Designing a minibinder against a GIY-YIG nuclease family protein

The target was a GIY-YIG nuclease family protein from Microbacteriaceae.

Target sequence: MRLEIEWTRAGFERLGFVGWKTFGALESRDLPPRHGVYVVVREPGPRPVFLVESVGGLHKRKALTVGVDVLETAWGDNAEVVYVGKAGGKHGLRDRLWDYARQGRGRSAGHAGGRFVWQLPSSEALLVGWRATEDLDVGDVEEALLALHIEQFGRRPFANMKDGYKMAPNDARRFLADAFAQ

Starting binder sequence: NLEDFTEEEIEEMLQFNRVVLKLYLESEGLKGVYSEEEIEKMTKAMFEINPEKYSSEELSKIVFGR

Predicted complex (target, then binder):
């Protein structure tokens, strides 16, 4: 069966993503200490009015704020999934997502990716869903997801920074179908 | 100070600036005006700054000296 990804919370629930806590409610103990991938979801609504200044804490002593015109250009109509991330370090999803959540609370944190989300209004209400990937390479899973997003929408998710993808869409589809087999 | 960052951290900062630069140029109606080589030169020349803080004229001066 050909894998089709619905880029919503419900679609990712069918792919085995769990958690679905807001950044504001997320705590370290909610998060498994395992390698995995995650998505950030903004529920459907009107086009956002971006904040002039980021609410995120500093990263490497630099403010996260970017210009609203940049954010407007990055924004994709009807996109619910605004970021796809991976967690392959020590303690996996626990460390990675806790860093990300702390960044949104104004603390300096080591989460380099997904910084645009902190200029969305009410970013603390963004939903986070995650999936442990067991023995799969988290980079490969992330790349496959991004490849399919680009195939479907013609662009990467709003807050993703990766240029160029190594995986062709048909290869990504086969890889994820095997990886997420139910 | 660049000596405080790993090569990986520098690459992440460079990639962030490259993406912001491309988005900024697109917001100014300049999508596709500069080659990838020119974009990379601008990105490297502006490594430690946010390119959105410059007008298209200022960016041209940085890259082309005019």
């Amino acid at each position: 069966m050909r894998l089709e990804i619905e880029w919503t919370r419900a679609g990712f629930e069918r792919l085995g993503f769990v958690g679905w806590k807001t950044f504001g409610a997320l705590e370290s103990r909610d998060l498994p200490p395992r390698h995995g991938v995650y998505v950030v979801v903004r529920e459907p609504g009107p086009r956002p009015v971006f904040l002039v200044e980021s609410v995120g804490g500093l990263h490497k002593r630099k403010a996260l704020t970017v210009g609203v015109d940049v954010l407007e250009t990055a924004w994709g109509d009807n996109a619910e999934v605004v970021y796809v991330g991976k967690a392959g370090g020590k303690h996996g999803l626990r460390d990675r997502l806790w860093d990300y959540a702390r960044q949104g609370r104004g603390r300096s944190a080591g989460h380099a990716g997904g910084r645009f989300v902190w200029q969305l209004p009410s970013s603390e209400a963004l939903l986070v869903g995650w999936r442990a990937t067991e023995d799969l390479d988290v980079g490969d899973v992330e790349e496959a997801l991004l490849a399919l997003h680009i195939e479907q929408f013609g662009r990467r998710p709003f807050a993703n920074m990766k240029d160029g993808y190594k995986m062709a869409p048909n290869d990504a589809r086969r890889f994820l179908a095997d990886a997420f087999a139910q | 100070n660049l000596e405080d960052f790993t090569e990986e951290e520098i690459e992440e900062m460079l990639q962030f600036n490259r993406v912001v630069l491309k988005l900024y140029l697109e917001s100014e109606g300049l999508k596709g005006v500069y080659s990838e080589e020119e974009i990379e030169k601008m990105t490297k020349a502006m490594f430690e700054i946010n390119p959105e803080k410059y007008s298209s004229e200022e960016l041209s001066k940085i890259v082309f000296g005019r």

All structures and binding outcomes here were computed, not measured.

The first variant made the swap M13E, which seemed to help predicted binding. Met13, in the binder's first helix, had only grazed target Lys62. Glu13 formed a hydrogen bond to target His59 and a salt bridge to target Arg115, while binder Gln15 settled against target Met161. An acid probably suited this basic patch better than an underused hydrophobic side chain. This variant became the reference, the design on which further swaps were built and judged.

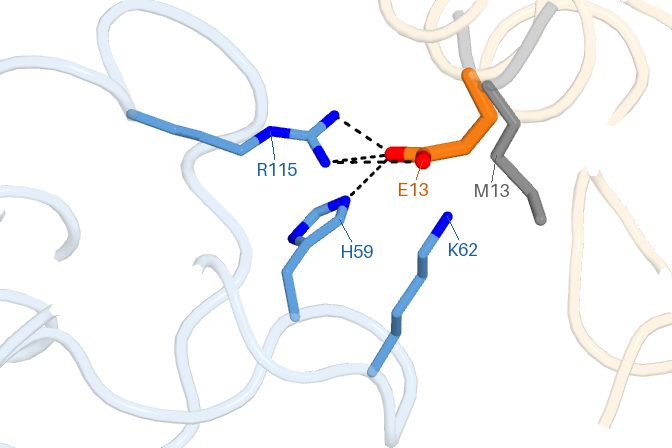
M13E with target His59, Lys62 and Arg115, showing the old side chain in gray, the new one in orange and target residues in blue. The close-ups each come from a single predicted structure, whose polar contacts are dashed; the description keeps to bonds found in a majority of the models.

The pair F16T and V19I, in the same helix, was predicted to be very harmful to binding. Binder Phe16 had rested against target Val66, Arg115, Phe116 and Met161, and the smaller threonine kept only Arg115 and Met161. Ile19 stayed on target Met161 but traded Arg156 for Asp163, and binder Gln15 lost its hold on Met161. Removing the ring was a plausible cause, though neither swap was tested alone. Both were dropped.

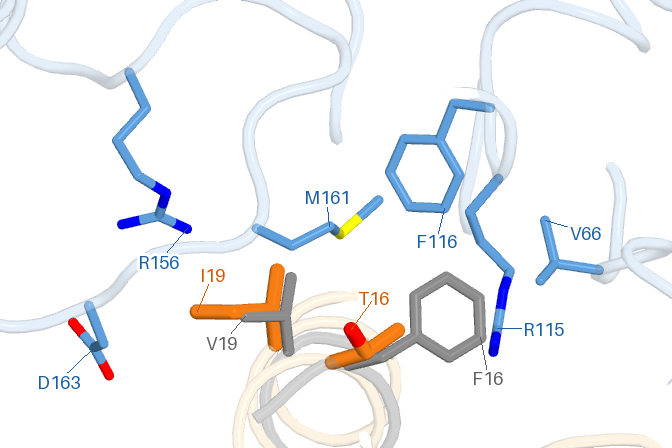
F16T and V19I with target Val66, Arg115, Phe116, Arg156, Met161 and Asp163.

With L2E, L23N, S27Y and S55G made together, binding was expected to be better. In the binder's first helix, Leu23 had lain against target Val70, Thr73, Ala74 and Phe116. Asn23 gave up Ala74 and Phe116 but added a hydrogen bond to the Val70 backbone. Tyr27 touched target Asp69, as the serine had. In the binder's loops, Glu2 gained a salt bridge to target Arg61, and Gly55 brushed target Gly67. The binder also shifted, bringing its Phe5 and Phe47 against target Lys62. No single swap could take the credit, and all four entered the reference.

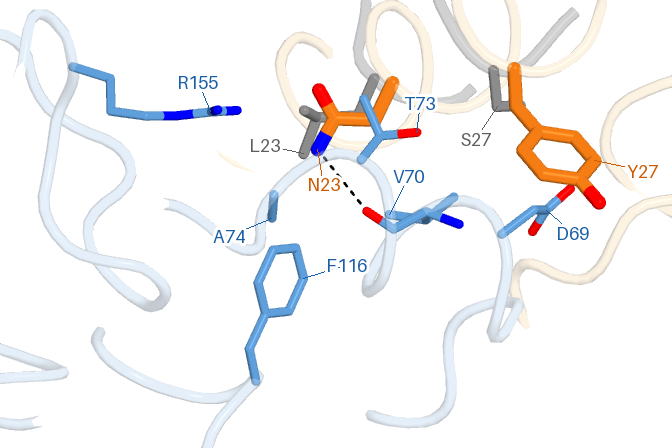
L23N and S27Y with target Asp69, Val70, Thr73, Ala74 and Phe116.

Introduced into that reference, F5Y and F16Y produced a gain in modelled binding. Tyr5, in the binder's opening loop, stayed on target Lys60 but left Lys62. Tyr16 kept target Arg115, Phe116 and Met161 but left Val66. Neither new hydroxyl showed a hydrogen bond to the target, so the benefit may have been indirect: binder Val19 reached target Arg156, binder Tyr27 reached target Glu72, and the backbone of binder Pro51 hydrogen-bonded to target Lys62. Both tyrosines were carried forward.

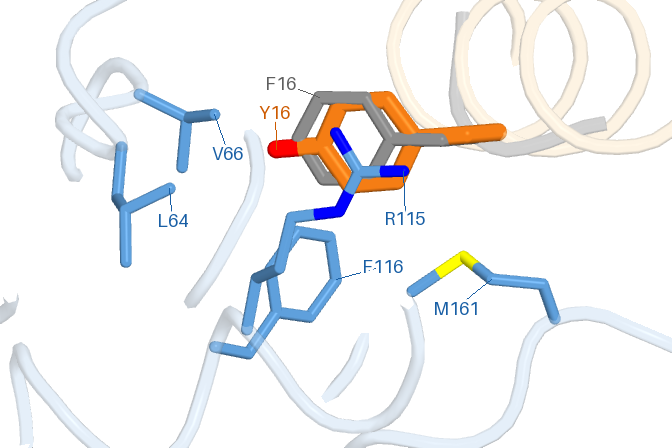
F16Y with target Leu64, Val66, Arg115, Phe116 and Met161.

The reversal Y5F, on its own, seemed to hurt predicted binding badly. Either ring lay against target Lys60, so the local contact did not explain the result. Elsewhere, binder Val19 left target Arg156, and a hydrogen bond to target Lys62 passed from binder Pro51 to binder Tyr54. The hydroxyl of Tyr5 may have helped seat the binder as a whole. The reference kept it.

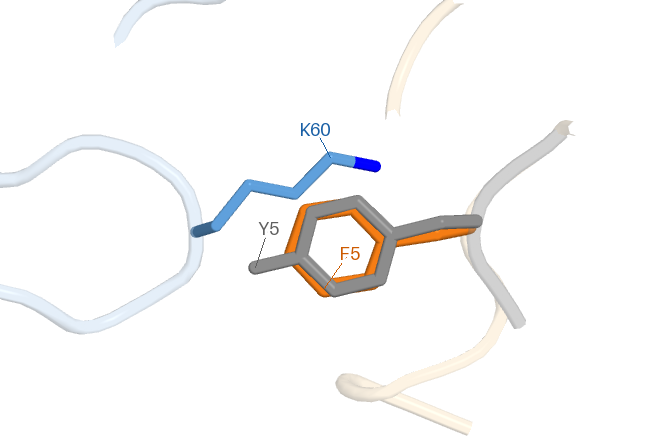
Y5F with target Lys60.

For binding to the target, E13Q was computed to be highly detrimental. Binder Glu13 had engaged target His59 and Arg115, whereas the glutamine variant could not be placed reliably on the target. Glutamine has nearly the same shape and can still form hydrogen bonds, which suggested that the negative charge was what mattered. Glu13 stayed.

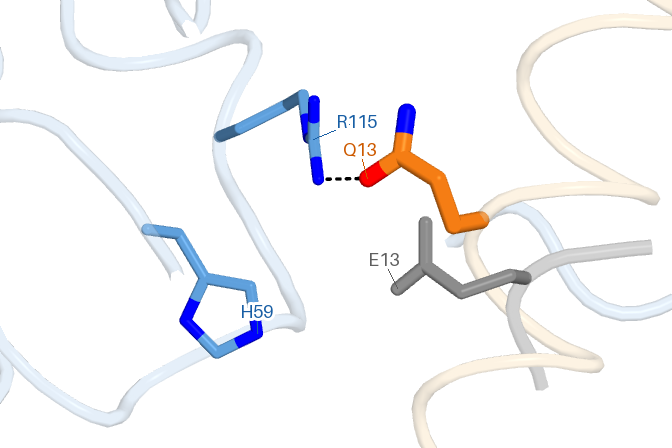
E13Q with target His59 and Arg115.

With N23L, binding was expected to be much poorer. Binder Asn23 had hydrogen-bonded to the backbone of target Val70 and, through its own backbone, to target Thr73. Leucine regained target Ala74 and Phe116 but lost those bonds, and binder Gln15, Val19 and Tyr27 each lost some packing. Polar anchoring appeared to be worth more here than extra hydrophobic contact, and Asn23 remained.

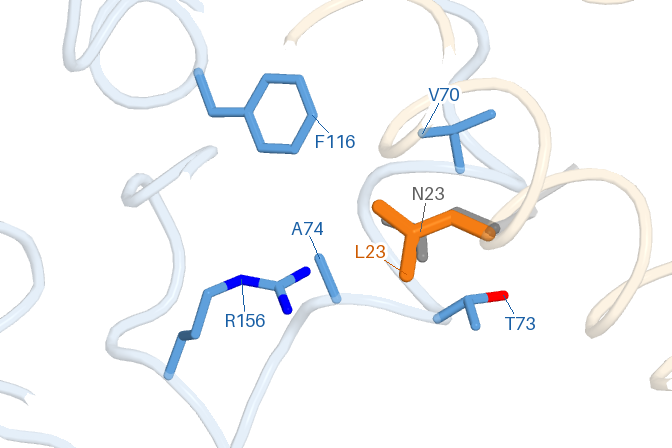
N23L with target Val70, Thr73, Ala74, Phe116 and Arg156.

Added to the reference, E12V, Y16E, Y27K and K53H produced a large loss in predicted binding. No dependable placement emerged, leaving only the old contacts to go on. Binder Tyr16 had sat on target Arg115, Phe116 and Met161, and binder Tyr27 on target Asp69 and Glu72. Binder Lys53 had formed a salt bridge with target Glu53, while binder Glu12 only skimmed the surface. A charge in place of the ring at position 16 was one plausible cause among several. None of the swaps was kept.

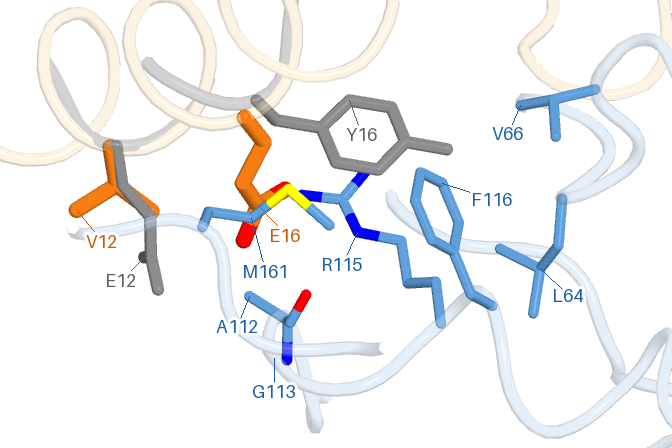
Y16E and E12V, overlaid on the reference pose, with target Ala112, Gly113, Arg115, Phe116 and Met161.

The set E12K, E13Y, K53I and L59V seemed to hurt modelled binding severely, and the binder's position was again uncertain. The swaps removed the charges that had paired binder Glu13 with target Arg115 and binder Lys53 with target Glu53. Binder Glu12 and Leu59, the latter in the third helix, had made only glancing contacts. Judging from E13Q, losing the acid at position 13 might have been enough. The reference stood.

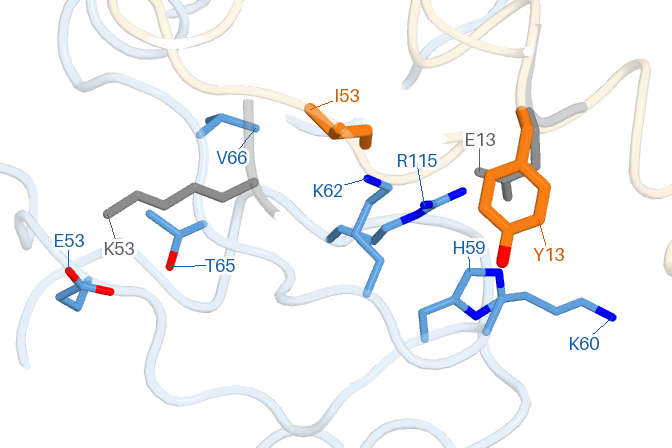
K53I and E13Y, overlaid on the reference pose, with target Glu53, His59, Thr65 and Arg115.

Together, Y16F and K22E were predicted to be very damaging to binding. Binder Phe16 kept the tyrosine's partners and added target Val66, while position 22 in the same helix made no lasting contact as either residue. The losses lay elsewhere: binder Asn23 lost its hydrogen bond to target Val70, binder Tyr27 left target Glu72, and binder Glu52 lost its backbone pairing with target Ala63. The contacts did not reveal which swap was responsible, and both were discarded.

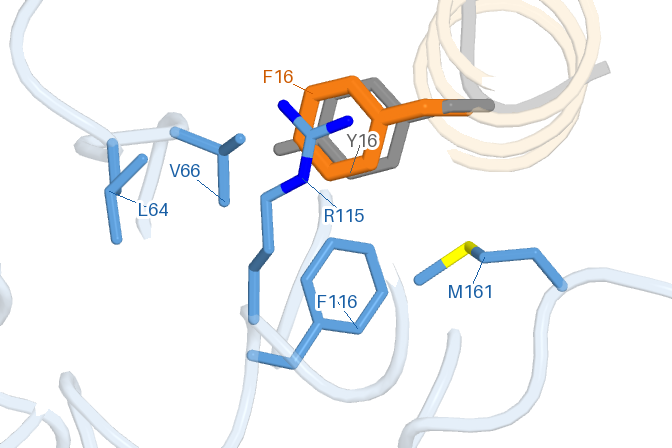
Y16F with target Leu64, Val66, Arg115, Phe116 and Met161.

With N50Y in place, binding was expected to be far weaker. Asn50, in the loop before the binder's third helix, had hydrogen-bonded to target Lys62. Tyrosine merely leaned on that lysine. Binder Pro51 and Tyr54 lost their contacts with it, and binder Glu52 came away from target Ala63. The bulky ring probably disturbed a loop that a small amide had helped position. Asn50 was retained.

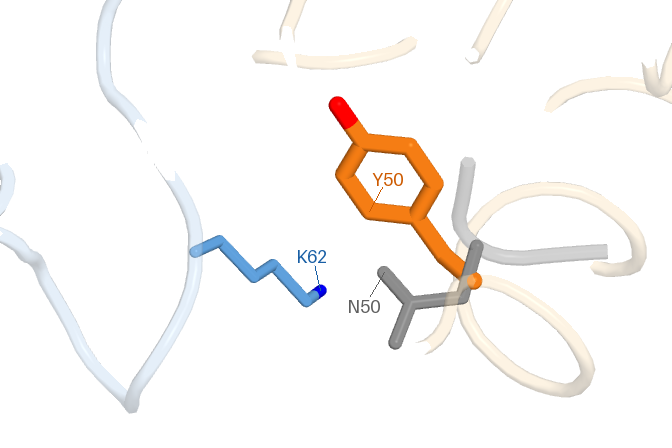
N50Y with target Lys62.

Built into the reference, N23S, E26S, Y27F and G55S produced a steep fall in computed binding, with no trustworthy arrangement of the complex. Binder Asn23, Glu26 and Tyr27 had together covered target Asp69, Val70, Glu72 and Thr73. The short serines may have failed to reach that helix, and a side chain at binder position 55 may have crowded target Gly67. These effects could not be separated, and the variant was set aside.

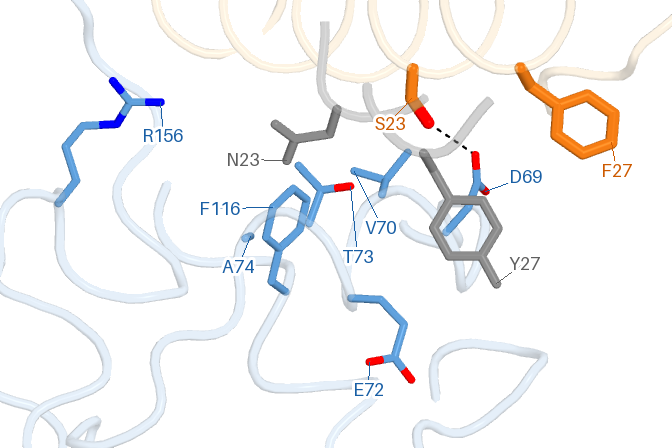
N23S and Y27F with target Asp69, Val70, Glu72 and Thr73.

The combination Y5M, E9K, E13P and E28L seemed to hurt predicted binding greatly and left the binder without a convincing placement. Binder Tyr5 had rested on target Lys60, and binder Glu9 had formed a salt bridge to it, so a lysine at position 9 could have turned attraction into repulsion. Proline removed the acid at position 13 and also tends to disrupt helices. Any relief from taking binder Glu28 away from the like-charged target Asp69 was hidden. Nothing was carried forward.

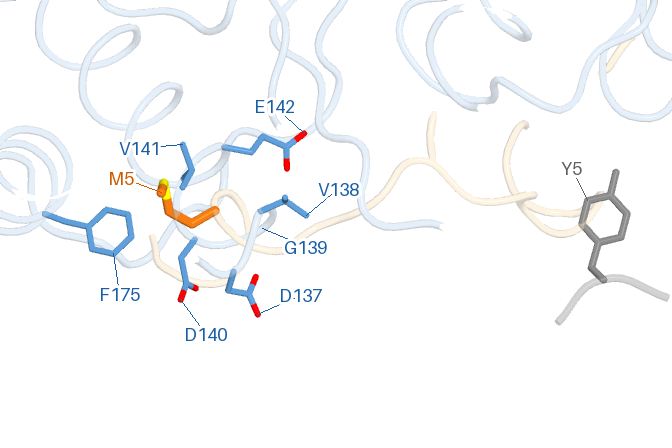
Y5M, overlaid on the reference pose, with target Asp137 through Glu142 and Phe175.

For modelled binding, Y5F, Q15E, N23L and E28K were strongly unfavorable. Binder Gln15 had hydrogen-bonded to the backbone of target Met161, whereas Glu15 only brushed that loop, near the acidic Asp163. Leu23 again traded hydrogen bonds for packing, Phe5 touched target Lys62 as well as Lys60, and Lys28 found no stable partner. The binder shifted, and its Glu13 gained a salt bridge to target Lys62 while its Asn50 lost the hydrogen bond there. Y5F and N23L had each been costly alone, so little could be concluded about the other swaps. The reference was unchanged.

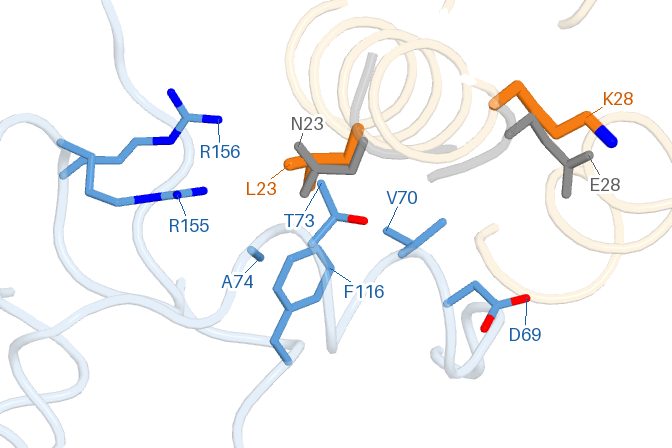
N23L and E28K with target Asp69, Val70, Thr73, Ala74 and Phe116.

With P51D and Y54E, binding was expected to be much worse. Binder Pro51 and Tyr54 had both engaged target Lys62, and the Tyr54 backbone had paired with target Thr65 and Gly67. Neither acid held a contact, and neighboring binder Asn50 and Glu52 lost their hydrogen bonds too. Although acids might look attractive near a lysine, this loop apparently depended more on its shape. Neither swap was adopted.

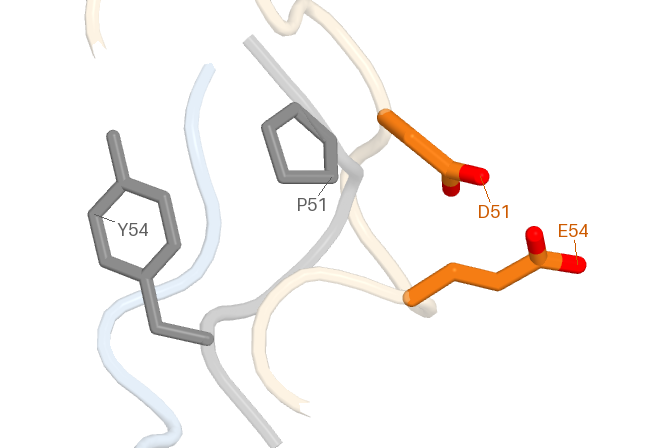
Y54E and P51D, with the reference binder overlaid on the variant's pose.

Introduced together, E2L, Y16F, Y27S and K53S produced a loss in predicted binding, though a more moderate one. Binder Ser53 still touched target Thr65 but had no salt bridge to target Glu53, and binder Ser27 kept target Asp69 but not Glu72. Phe16 added target Val66, while Leu2 gave up a faint contact with target Arg61. The shorter reach of the serines may have contributed. The reference stayed as it was.

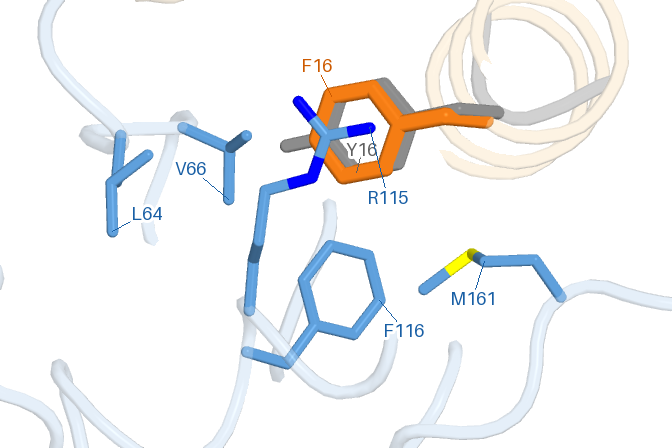
Y16F with target Leu64, Val66, Arg115, Phe116 and Met161.

The swap N50D seemed to hurt computed binding sharply. Aspartate is about the size of asparagine, yet it did not keep the hydrogen bond to target Lys62. Binder Pro51 exchanged its own hydrogen bond to that lysine for packing and a backbone bond to target Ala63, and binder Glu13 lost its bond to target His59. Taken with N50Y, this suggested that position 50 needed the neutral amide as well as a small size. The swap was rejected.

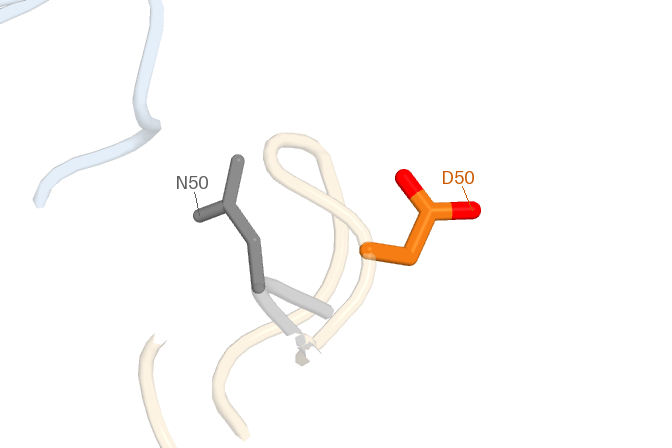
N50D, with the reference binder overlaid on the variant's pose.

The best design overall was the fourth variant, carrying L2E, F5Y, M13E, F16Y, L23N, S27Y and S55G. It was predicted to bind far better than the starting design, with a confidently modelled interface.

Final binder sequence: NEEDYTEEEIEEELQYNRVVLKNYLEYEGLKGVYSEEEIEKMTKAMFEINPEKYGSEELSKIVFGR

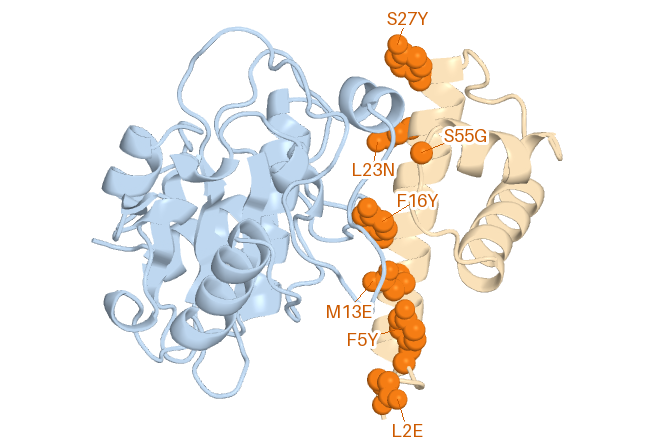
The whole final complex, with the target in pale blue, the binder in pale orange and side chains that differ from the start as orange spheres.

The predictions favored a binder that gripped this target with its first helix and a later loop. Single swaps gave the clearest support for an acid at binder position 13, facing target His59 and Arg115; asparagine at 23, bonding to target Val70 and Thr73; tyrosine at 5, on target Lys60; and asparagine at 50, bonding to target Lys62.

Grouped swaps and contacts gave softer support for the rest. They favored an aromatic ring at binder position 16, probably tyrosine, against target Arg115, Phe116 and Met161, with the binder's Gln15, Val19 and Val20 alongside. They also favored an acid at 9 for target Lys60, tyrosine at 27 for target Asp69 and Glu72, and lysine at 53 for target Glu53, with binder Pro51 and Tyr54 in a loop paired to the target's backbone. The changes they argued against were neutralizing position 13, removing the ring at 16, trading the hydrogen bonds at 23 for hydrophobic contact, adding bulk at 50, and putting new acids into the loop that faced target Lys62.